Q: The target is a pyridoxamine 5'-phosphate oxidase-related FMN-binding protein from Actinomycetes: MSELKPLRAKNLALPKYGLDQLVWDEVEAAVAAAVAGPGRSWFLSTLNPDGSPHTTAFGHTWLDGAIHFTTGPETRKTRNLLADPRCTVAAPIEDFDVTFDGEARRATDPAVVAAVAEMYAAVGWPCQAEGDVITAPFSAPSAGPGPWQVYRIELLTVVALKSTGDGGVTKWWFR

The starting design is a 76-residue minibinder: GKSKEELFEEMIDKMKKSTAFFGQMMMKSYFDLVDSDDGEEGEKIMKWMKQTLEEFQEYMKDLTEEYMEKMKEAEQ

How does it sit?

A: All structures and binding outcomes here come from predicted complexes, not measurements. Two binder helices meet the target loop around F138. On helix 1, binder F21 and F22 touch that ring; on helix 2, so do E55, F56 and Y59. Each round mutates the parent sequence, the best binder so far, and only improvements carry forward.

Q: What does Y59L do?

A: Computed binding goes down sharply. The tyrosine lies against target P126, P137 and F138, and with leucine the binder cannot be placed reliably. An aromatic ring probably suits this patch of prolines and phenylalanine.

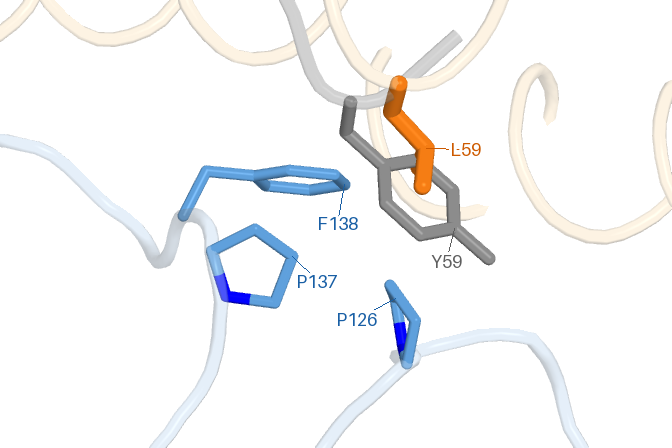
Y59L beside target P126, P137 and F138, with the old side chain gray, the new one orange and target residues blue. Throughout, dashed lines are the polar contacts of just the one model drawn; the text counts only contacts that most of the models share.

Q: And K28N, on helix 1?

A: It gives a better predicted binder and joins the parent sequence. Both residues touch target A57, but binder Q24 and D32 gain hydrogen bonds to target S41 and T56, respectively. The shorter, neutral side chain may let its neighbours settle closer.

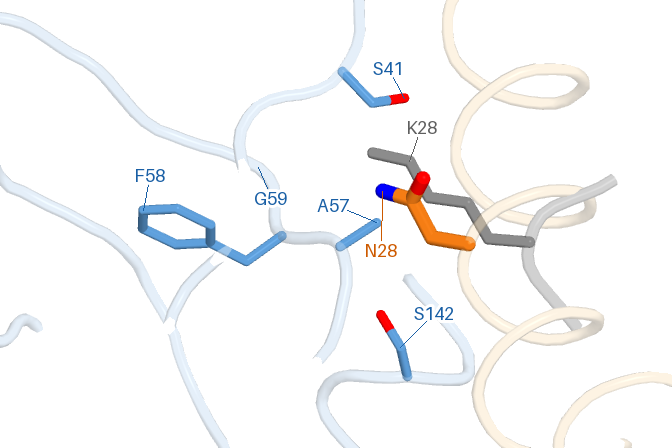
K28N near target S41, A57 and S142.

Q: What about S18V+E55W?

A: This is a far poorer predicted binder, with no dependable placement. In the parent sequence, S18 hydrogen-bonds to the target's G124 backbone, and E55 to the backbone and side chain of target S139. Neither replacement offers the same bonding groups, though their effects cannot be separated here.

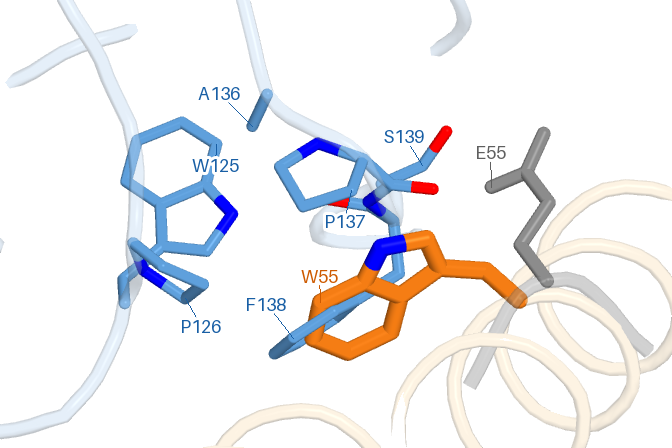
E55W laid onto the parent sequence's pose, near target P137, F138 and S139.

Q: How does S18L fare?

A: Computed binding goes down. Leucine reaches target P126 and F138 but gives up the bond to G124, suggesting that the small hydroxyl is worth more than added nonpolar contact.

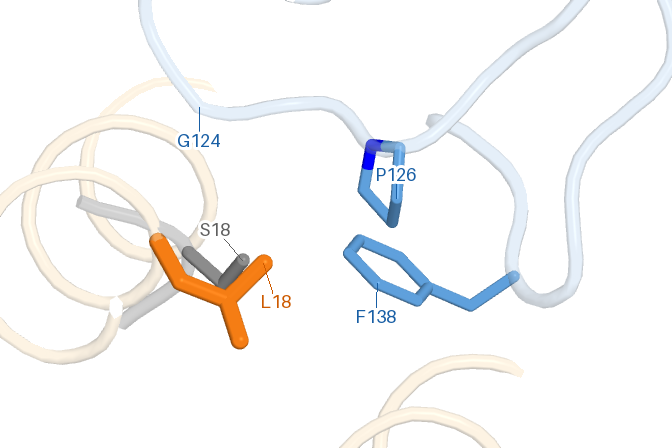
S18L with target G124, P126 and F138.

Q: And T52W, on helix 2?

A: The variant is a poorer predicted binder. Threonine touches target P141; tryptophan also reaches S139, but binder W48 and M49 lose contact with that proline. The large ring may crowd the loop.

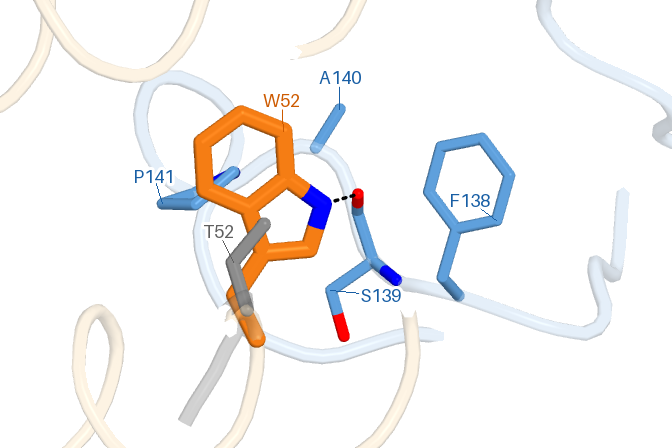
T52W beside target S139 and P141.

Q: What happens with M25E?

A: Computed binding goes up, and the mutation is kept. Methionine on helix 1 rests against target A140. Glutamate retains that contact, adds P141 and hydrogen-bonds to the backbone and side chain of target S142. Those bonds seem to outweigh binder W48 and M49 leaving target P141.

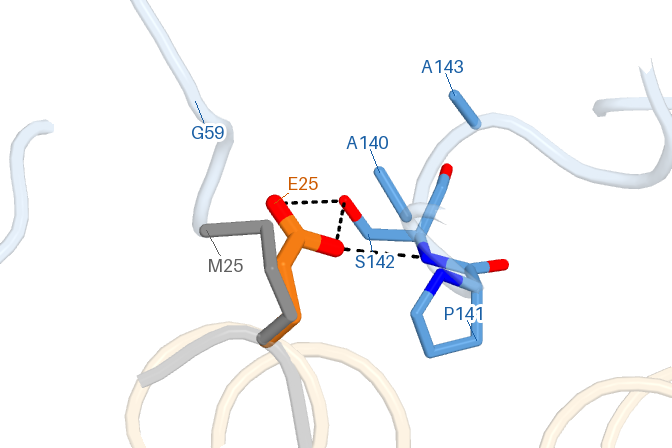
M25E with target A140, P141 and S142.

Q: What about T52A?

A: It makes a better predicted binder and carries forward. Threonine now touches target S139 and P141. Alanine keeps only P141, while binder F22 gains contact with target F138 and P141, and binder M26 with P141. A small residue may let both helices approach the loop.

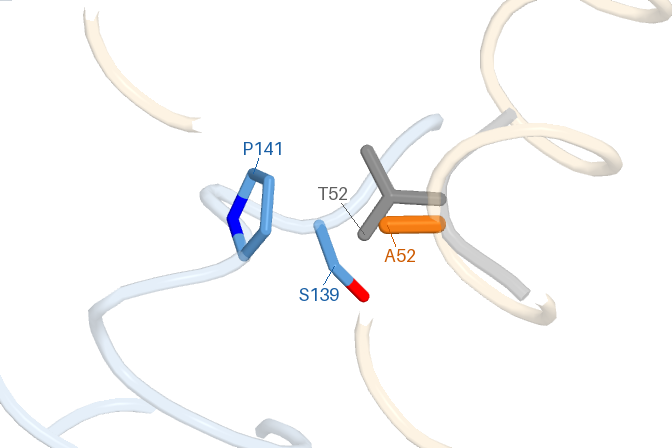
T52A next to target S139 and P141.

Q: And S18V+N28V?

A: Computed binding goes down. Both valines touch the target, but hydrogen bonds disappear: binder S18's to target G124, and those from binder N28 and Q24 to target S41. Lost polar anchoring is a plausible cause, though neither mutation can be blamed alone.

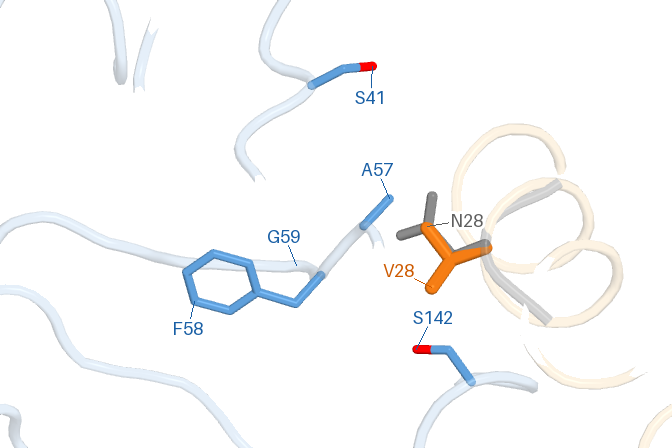
N28V near target S41, A57 and S142.

Q: What does F22L+D35R do on helix 1?

A: Computed binding goes up, so both enter the parent sequence. F22 lay against target F138 and P141, whereas leucine only grazes S139 and P141. D35 had a hydrogen bond to target H54 and a salt bridge to R76; arginine just brushes target T55. These local losses do not explain the gain. It may come from elsewhere, as binder S18 meets target F138 and binder D32 bonds to the target's A57 backbone.

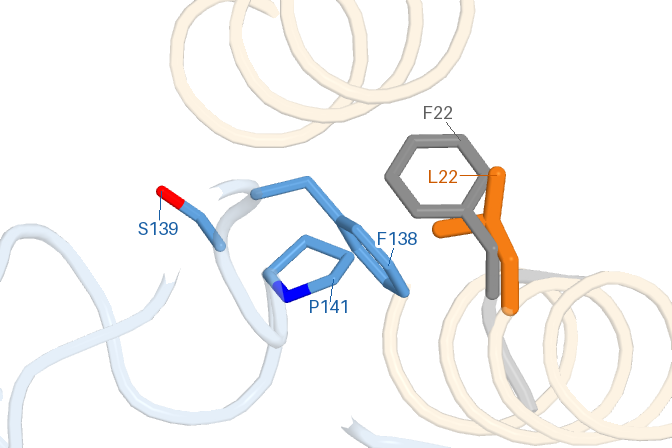
F22L with target F138, S139 and P141.

Q: How about E55H?

A: That is a poorer predicted binder. Histidine stays against target F138 but loses glutamate's hydrogen bonds to S139, perhaps because its ring cannot match their geometry.

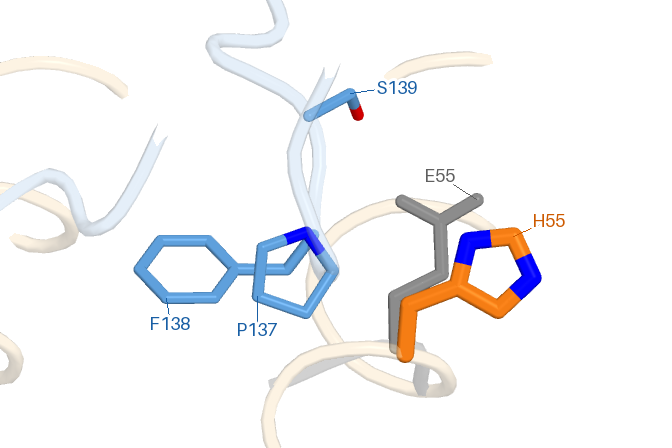
E55H beside target F138 and S139.

Q: And E55R?

A: Computed binding goes down here too. Arginine touches target F138 and bonds to the P137 backbone, which apparently cannot make up for losing S139. Its side chain donates hydrogen bonds, whereas glutamate accepts them.

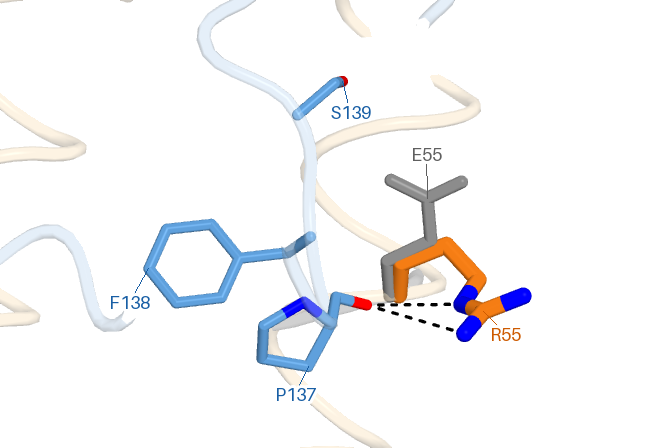
E55R near target P137, F138 and S139.

Q: What comes of Y59I?

A: A much poorer predicted binder. Isoleucine keeps target P137 but loses P126 and F138. A branched aliphatic side chain seems unable to span the patch that tyrosine covers.

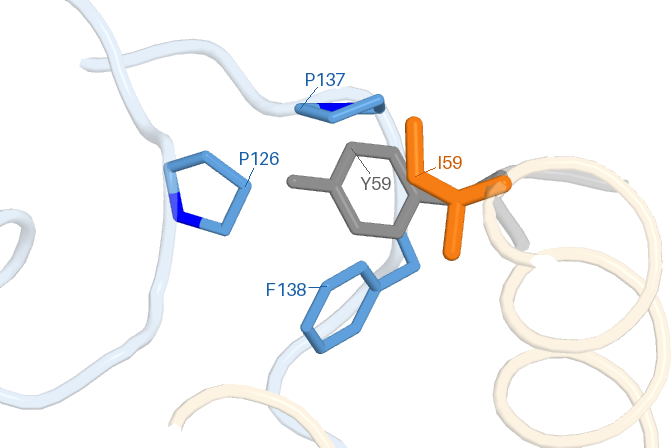
Y59I with target P126, P137 and F138.

Q: And E55F+Y59V?

A: Computed binding goes down steeply. Phenylalanine touches target F138 without bonding to S139, and valine meets P137 and F138 but misses P126. Both losses echo earlier rounds, so each may contribute.

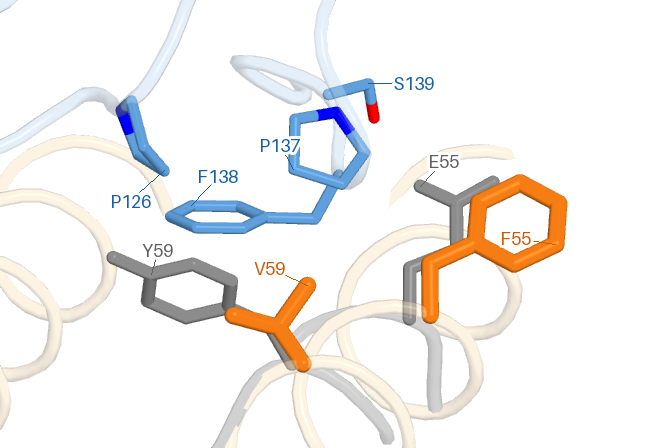
E55F+Y59V beside target P126, P137, F138 and S139.

Q: How does A52V fare?

A: It yields a poorer predicted binder. Alanine in this parent sequence touches target S139 and P141, and valine adds F138. Together with the threonine and tryptophan results, this suggests that smallness matters more here than extra contact.

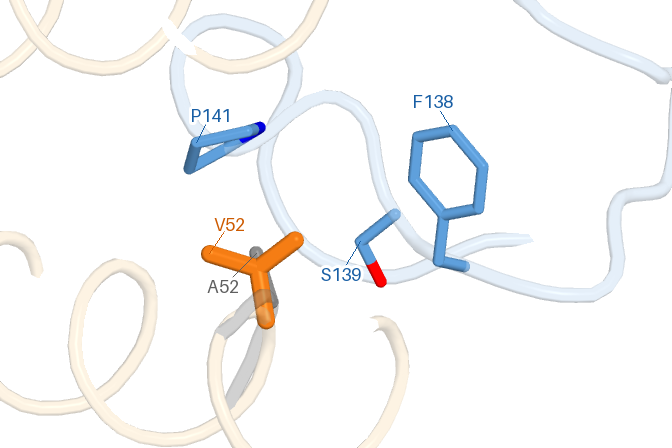
A52V near target F138, S139 and P141.

Q: What about R35N?

A: Computed binding is about level, and R35 stays. Arginine only skims target T55, and asparagine has no lasting contact. Binder D32 also loses its bond to target A57 at little apparent cost, so that bond is a doubtful explanation for the earlier gain.

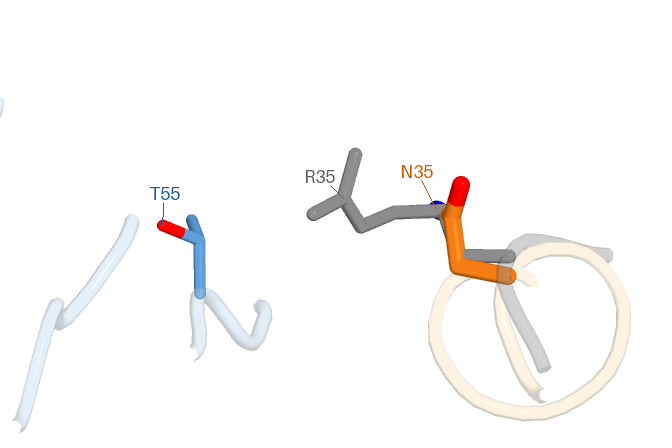
R35N with target T55.

Q: And F31L+E55Q?

A: Computed binding is essentially unchanged, so the parent sequence stands. On helix 1, F31 covers target F43, T56 and A57, while leucine keeps only F43. Glutamine preserves glutamate's contact with target F138 and its bonds to S139. That suggests hydrogen bonding matters more than charge, although the paired mutations could offset each other.

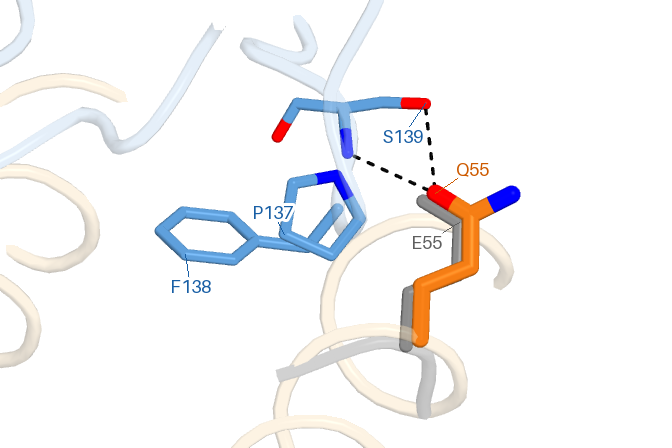
E55Q beside target F138 and S139.

Q: What does E25V do?

A: Computed binding goes down. Valine still meets target A140 and P141 but cannot bond to S142. Binder S29, W48 and M49 gain contact with target P141, apparently too little to replace that polar anchor.

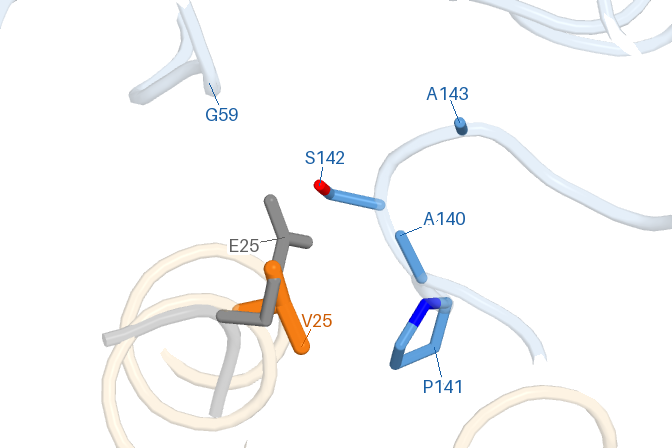
E25V near target A140, P141 and S142.

Q: Which design ranks highest overall?

A: The one carrying F22L+M25E+K28N+D35R+T52A, a far better predicted binder than the start, with a confidently modelled interface: GKSKEELFEEMIDKMKKSTAFLGQEMMNSYFDLVRSDDGEEGEKIMKWMKQALEEFQEYMKDLTEEYMEKMKEAEQ

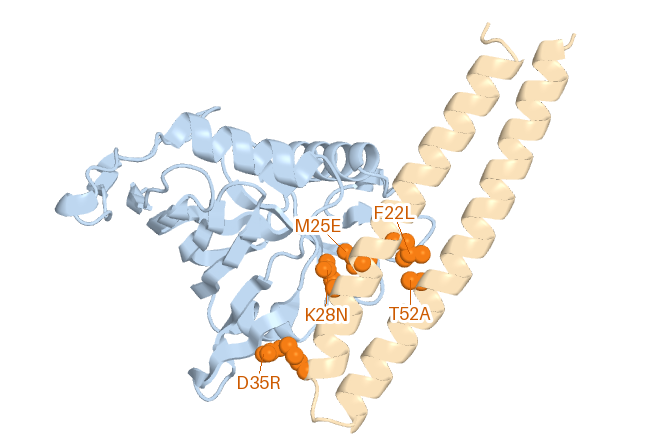
The final complex, with the target pale blue, the binder pale orange and side chains that differ from the start as orange spheres.

Q: What does this target want from a binder?

A: The predictions favor aromatic cover around target F138: binder F21 against that ring and G124, W125 and A140, binder F56 alongside, and especially binder Y59 spanning target P126, P137 and F138. Binder F31 and W48 extend the nonpolar contact.

They also favor well-placed hydrogen bonds: serine at binder position 18 for the target's G124 backbone, glutamate at 25 for target S142, asparagine at 28 with Q24 for target S41, and glutamate or perhaps glutamine at 55 for target S139. Binder position 52 does best as alanine, while 35 accepts arginine or asparagine. The things to avoid are aliphatic replacements at 59, bulk at 52, and trading those hydrogen bonds for nonpolar contact.